The target is an IS110 family transposase from Burkholderia.

Target sequence: MNNEAAARRDGNELTPERVFVGISVTREILEVDVSSLRVILGYRNETYGIESLTDAIAEWAPARIVLESSGGAESHAACALQAARLPVAVAHAHQACDFIAGAAGMPPEGKGARARLLSSLAREFDRYPMCARLAEPLSDPPLQYVQALVQRRRQLARTMMAEYQVLARSHASVRGGIEQTIAFLKGQLGVIDRYCARHVSAQRAELARAMARARRPGSCAPGTGAAEFMRTWRTK

Starting minibinder sequence: MSVKEFVDILLELARMPEGTLIQVIDRLVDIYGIDVDDVLEYLQREIDKYGFDADNERYLYNLVKKAKEYSERRKRR

Folding the sequences together gives this model.
């Protein structure tokens, strides 16, 4: 099979359309638009929801995922997606605001509207490498560590699922031992979750401090403003 | 064990294959002495609270309902 970019013959061959994902973030909920779907998906902004989201997104093999910055509420999901080797970036509030203002004239109202705009931003970021302000959630050394923690968590979670299957089939005389194994696995998952949360919080704070030190008053990336970005997007 | 704690367990198990998870739910309800109707009621309240953003809760609701039906068929024999 030809790769997506190499399969171009003008108008005569169907190629798989590249998939883009936008994720709007609140403290409790992640709303997800997948550009190839007609519905908005919702996941809880907690460990189990983020794992479900990560598995679901991986099935679509997206070319780009954009989450909106949300006062730190996005950090766990963004880092988990990056650690799962998914192509995630975080849109800062001014980038999302500028894109939204330029895209709509009048933004669509309704559930998931922000997620749809973020998936459109993901598409535009892929098409026009002008936006210098989309940030990866983690730098390289913390990313490798968080990737190892996420991978280990998934291994332990699979082991715990297997233990629950054993428990379900078990004779009552051996259930106590199986439950002790499950309790140990839950403890290990908790330790991993705490370490991951610490590194995500530290990296976010370091990035925010670095950005604050580098920022000049009143400046956004000149010549790459949302208006130019949106103008080229609209002509397609 | 509370209904909330049981639902939290099911959320951790949600990536298990659906048919397997239905059978596991049926057995865990018995092992932990959980009232299935209380689980369905709890999940329904969560679905009502979050609306269309409650995809995980809707999935579990359907699985718990199927597990209840599976249990009823198993016991009729």

Every structure and binding outcome here comes from computational prediction, not measurement.

## Variant 1: L11F+L13S+Y50E

Problem: The starting design is the reference until a variant improves on it. Its L11 touches target Y48, L13 rests against target M161 and Y164, and Y50 hydrogen-bonds to target E28 and R44. What does L11F+L13S+Y50E do?

Solution: Predicted affinity falls sharply, and the binder cannot be placed reliably. Serine offers little nonpolar surface and glutamate may repel target E28, but no edit can be singled out.

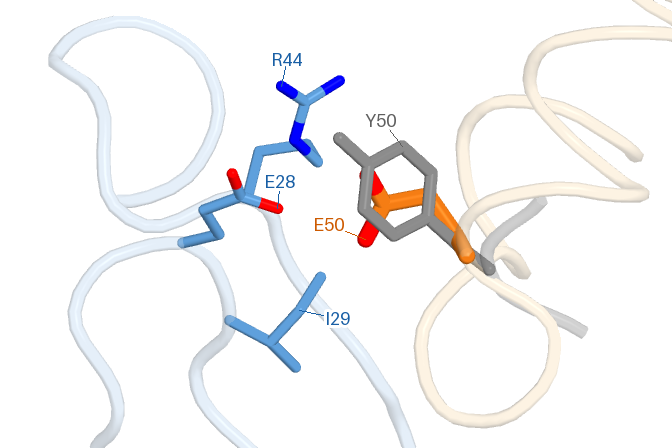
Y50E overlaid on the reference pose, with the old side chain gray, the new one orange, and target E28, I29 and R44 blue. The close-ups each come from a single predicted structure, whose polar contacts are dashed; the discussion ignores those that don't recur across predictions.

## Variant 2: L28M

Problem: Binder L28, on helix 2, nestles against target Y164 and L167. How does L28M compare?

Solution: The edit is predicted to be very damaging, leaving the binding mode uncertain. Both residues are hydrophobic, so leucine's branched shape may matter here.

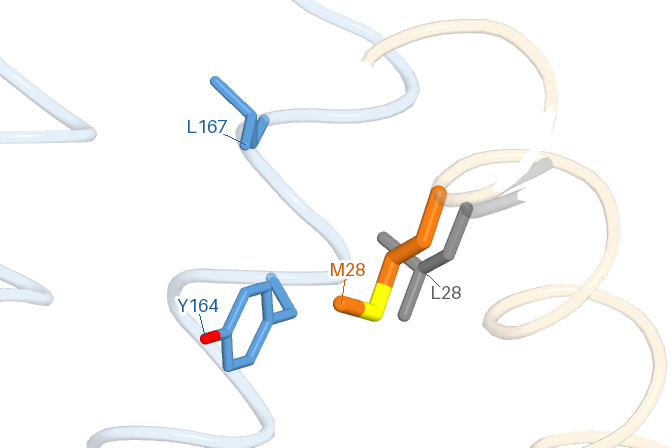
L28M beside target Y164 and L167.

## Variant 3: I9G+L13Y+I31E

Problem: Binder I9 and L13 share target Y164, while I31 leans on target L167 and R175. What follows from I9G+L13Y+I31E?

Solution: Predicted affinity drops steeply, with no dependable structure to inspect. Glycine may loosen helix 1, tyrosine may crowd the interface, and glutamate puts charge beside a nonpolar residue.

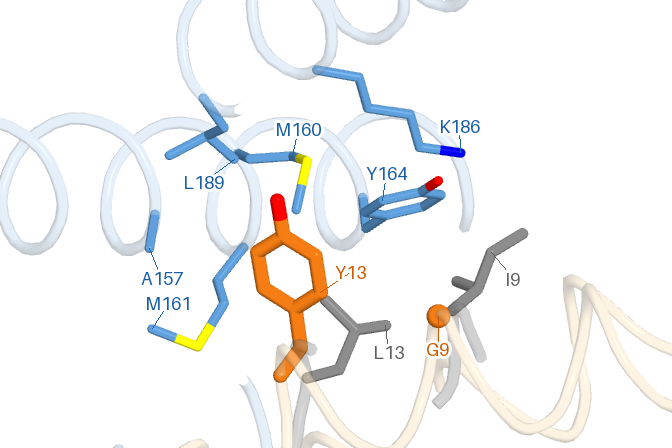
L13Y and I9G overlaid on the reference pose, near target M160, M161 and Y164.

## Variant 4: L11I

Problem: Binder L11, on helix 1, lies against target Y48. Does moving its branch point with L11I matter?

Solution: Yes, predicted affinity falls a long way, and the binder's placement is unclear. Branching next to the backbone may suit this helix or contact poorly.

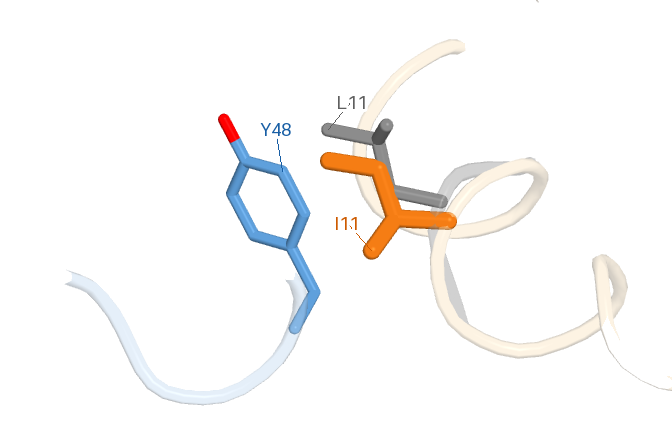
L11I overlaid on the reference pose beside target Y48.

## Variant 5: E12F+L28R+I31L

Problem: Binder E12 forms a salt bridge with target R153, and binder L28 and I31 both meet target L167. How does E12F+L28R+I31L fare?

Solution: The combination is predicted to be severely damaging and yields no trustworthy complex. Losing the salt bridge or pushing arginine into a hydrophobic patch could each contribute.

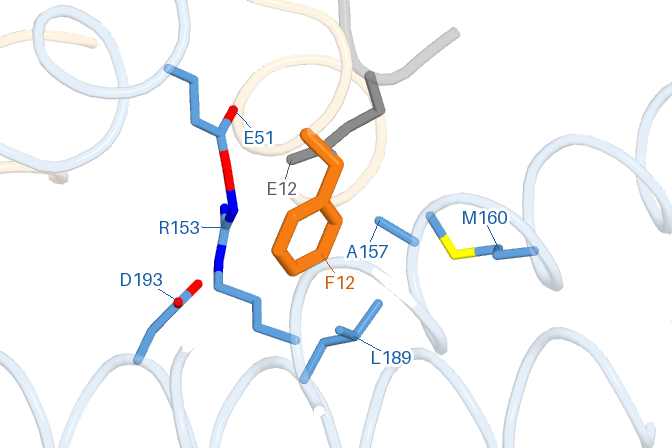
E12F among target E51, R153 and M160.

## Variant 6: R27G

Problem: Binder R27, on helix 2, touches target A168 but sits near target R175, another positive charge. What is the net effect of R27G?

Solution: Predicted affinity falls, and the docking is uncertain. Lost contact and a more flexible helix may outweigh any relief from repulsion.

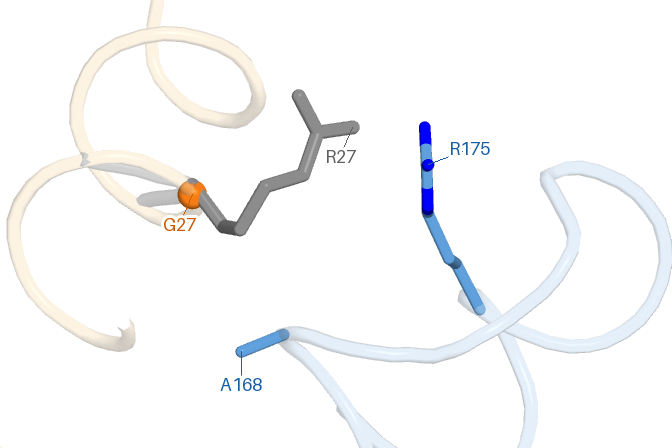
R27G overlaid on the reference pose, with target A168 and R175.

## Variant 7: I31S+D55G+E57D

Problem: Binder I31 contacts target L167 and R175. On helix 4, binder D55 hydrogen-bonds to the target G42 backbone, and E57 pairs with target R44. What happens with I31S+D55G+E57D?

Solution: The set is predicted to be damaging, with its contacts unresolved. Each edit shortens or removes a side chain, possibly leaving its partners out of reach.

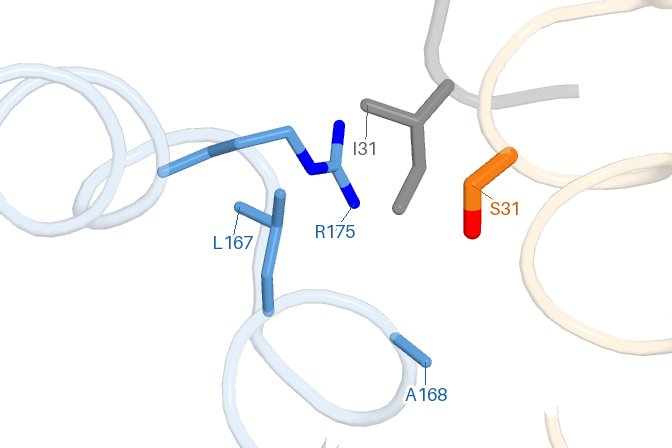
I31S near target L167, A168 and R175.

## Variant 8: R15V+D53N+E57Y

Problem: Salt bridges link binder R15 to target E51 and D55, binder D53 to target K111, and binder E57 to target R44. Where does R15V+D53N+E57Y land?

Solution: It lands far below the reference in predicted affinity, without a credible binding geometry. The missing charge pairs are a plausible cause, though their shares are unknown.

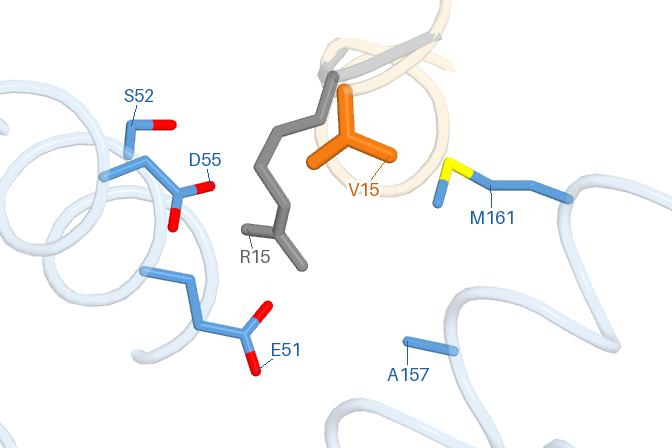
R15V overlaid on the reference pose, near target E51, D55 and M161.

## Variant 9: T20Q+R27Q+L28T

Problem: Along binder helix 2, T20 meets target Q165, R27 meets target A168, and L28 meets target Y164 and L167. What does T20Q+R27Q+L28T bring?

Solution: Predicted affinity plunges, and no clear arrangement emerges. Variant 2 makes the loss of L28 a suspect, but the other edits may contribute.

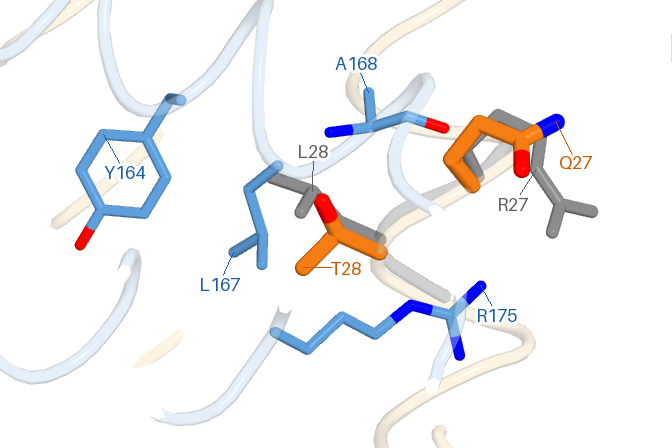
R27Q and L28T overlaid on the reference pose, with target Y164, L167, A168 and R175.

## Variant 10: R15T

Problem: Binder R15 reaches from a loop to the acidic target residues E51 and D55. What does R15T do alone?

Solution: It is predicted to be highly damaging, so the starting design remains the reference. The modelled complex is unreliable, but short, neutral threonine presumably cannot make up for the salt bridges.

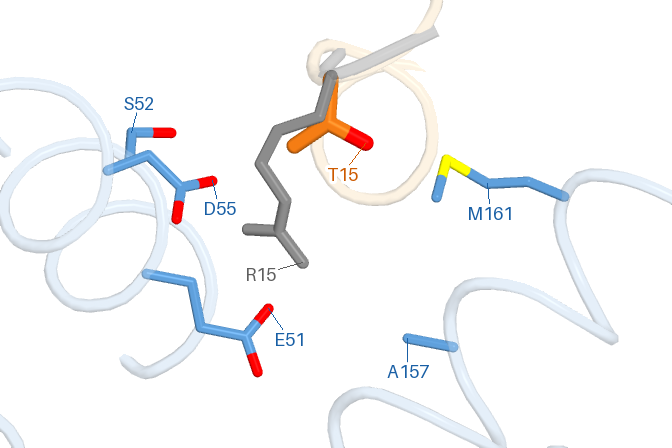
R15T overlaid on the reference pose, near target E51, S52 and D55.

## Variant 11: L11R

Problem: Binder L11 makes a nonpolar contact with target Y48. How does L11R, adding length and charge, compare?

Solution: Predicted affinity rises sharply, and this variant becomes the reference. R11 still touches target Y48, while binder F52 gains contact with target E31 and binder N56 hydrogen-bonds to target S52. Binder E12 no longer sits close to the like-charged target E51, although binder R15 loses its packing against target D55. The benefit may come from this wider settling, since the local contact does not explain it.

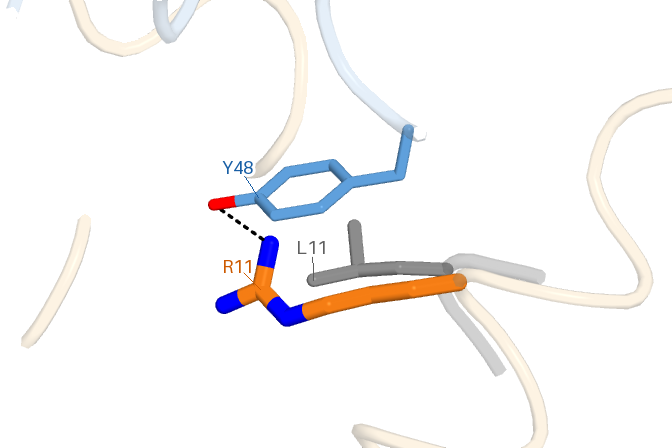
L11R beside target Y48.

## Variant 12: R11F

Problem: Binder R11 now rests on target Y48. What happens when R11F offers that tyrosine an aromatic partner?

Solution: Predicted affinity falls, so R11 stays. Phenylalanine also touches target Y48, and that contact alone cannot account for the difference.

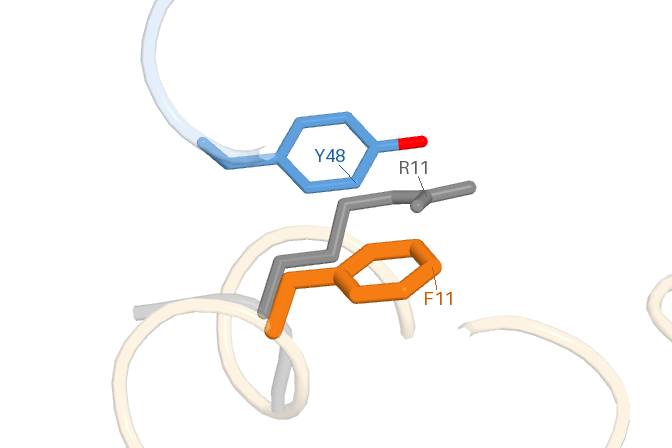
R11F beside target Y48.

## Variant 13: D53H

Problem: Binder loop residue D53 touches target I29 and lies near the similarly negative target E31. What does D53H change?

Solution: The edit is predicted to be tolerated, with about the same affinity, and is not carried forward. Histidine contacts target I29 and G42 and hydrogen-bonds to target E31, yet the added contacts bring no clear gain.

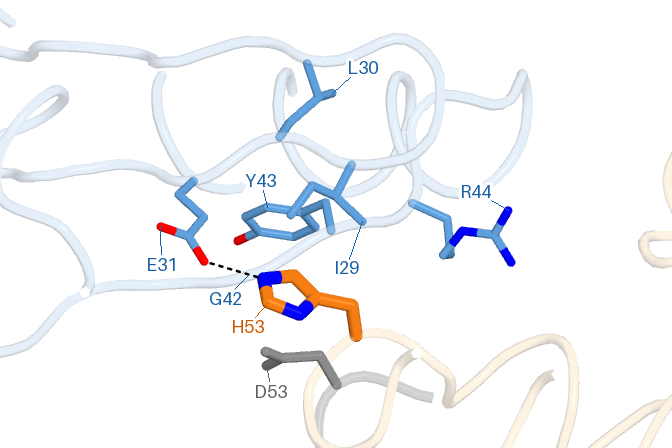
D53H with the old binder overlaid on the new pose, near target I29, E31 and G42.

## Variant 14: D53H+D55T+N56Q

Problem: Binder D53 sits by target I29 and E31, and binder D55 hydrogen-bonds to the target G42 backbone. Binder N56 hydrogen-bonds to target S52 and the target R44 backbone. How does D53H+D55T+N56Q fare?

Solution: The trio is predicted to be advantageous and enters the reference. H53 hydrogen-bonds to target E31 and, backbone to backbone, to target R44. T55 keeps a bond to target G42 and touches target Y43, while Q56 only grazes target Y48 and S52. A better fit along the target's strands may be responsible. Since D53H alone changes little, the gain probably involves its companions.

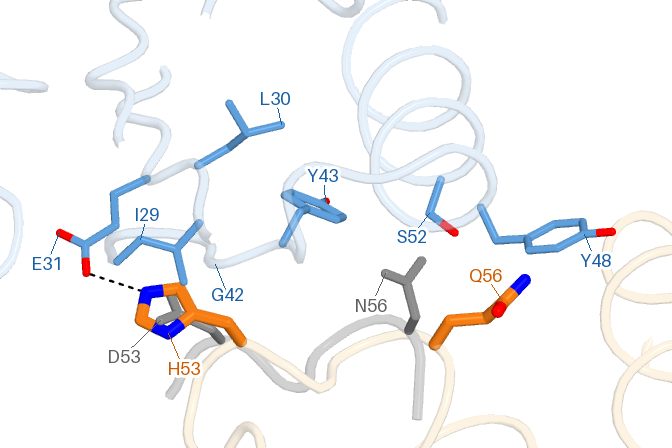
D53H and N56Q with target E31, G42, Y43, Y48 and S52.

## Variant 15: R11L+A14R+Q56N

Problem: Binder R11 touches target Y48 near the positive target R44, binder A14 has no steady partner, and binder Q56 skims target Y48 and S52. What comes of R11L+A14R+Q56N?

Solution: Predicted affinity rises, and all three edits are kept. R14 forms a salt bridge with target E51, and both R14 and N56 hydrogen-bond to target S52 and the target Y48 backbone. L11 holds the Y48 contact without a charge near target R44. The new polar network may make R11 dispensable, though no edit is isolated here.

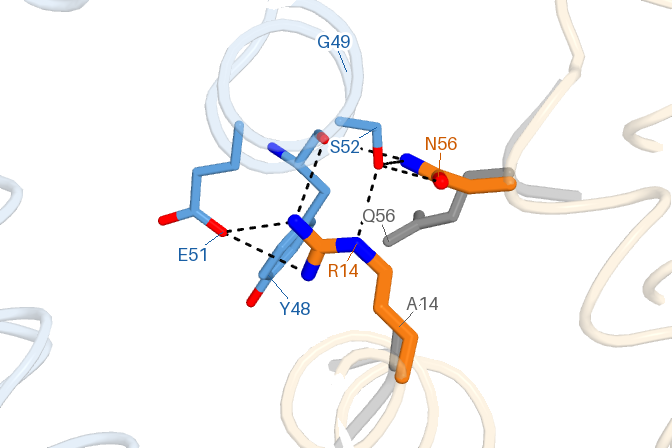
Q56N and A14R with target Y48, G49, E51 and S52.

## Variant 16: N56M

Problem: Binder N56 hydrogen-bonds to target S52 and the target Y48 backbone. What is the effect of N56M?

Solution: The edit is predicted to be damaging, and the reference stands. Methionine touches target S52 but makes neither bond, and binder R14 loses its hydrogen bonds to the same partners. Asparagine's small amide seems to support the whole network.

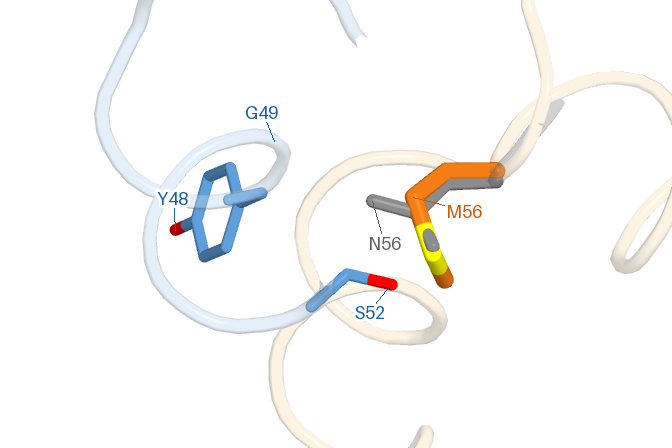
N56M beside target Y48, G49 and S52.

## What this target wants

The best design is variant 15, with predicted affinity far above the start. Its net edits are A14R+D53H+D55T.

Final sequence: MSVKEFVDILLELRRMPEGTLIQVIDRLVDIYGIDVDDVLEYLQREIDKYGFHATNERYLYNLVKKAKEYSERRKRR

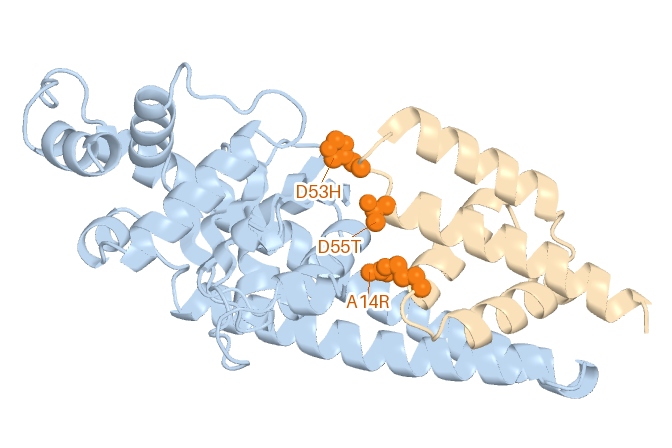
The final complex, with the target pale blue, the binder pale orange, and side chains that differ from the start as orange spheres.

The predictions favor hydrophobic binder residues I9, L13, L28 and I31 against the target helix bearing M161, Y164 and L167. The evidence is clearest for L28, where even methionine is costly; the others change only in combinations.

Around that patch, they favor complementary charges: binder R14 and R15 facing target E51 and D55, binder E12 facing target R153, and binder E46 and E57 facing target R44. Binder Y50, H53 and T55 supply hydrogen bonds along the target's strands, and a short amide at binder position 56 suits target Y48 and S52. Binder position 11 depends on context: arginine is strongly favored in the starting design, yet leucine serves in the best one.

The predictions argue against isoleucine or phenylalanine at binder position 11, a short neutral residue at 15, glycine at 27, replacing leucine at 28, and methionine at 56.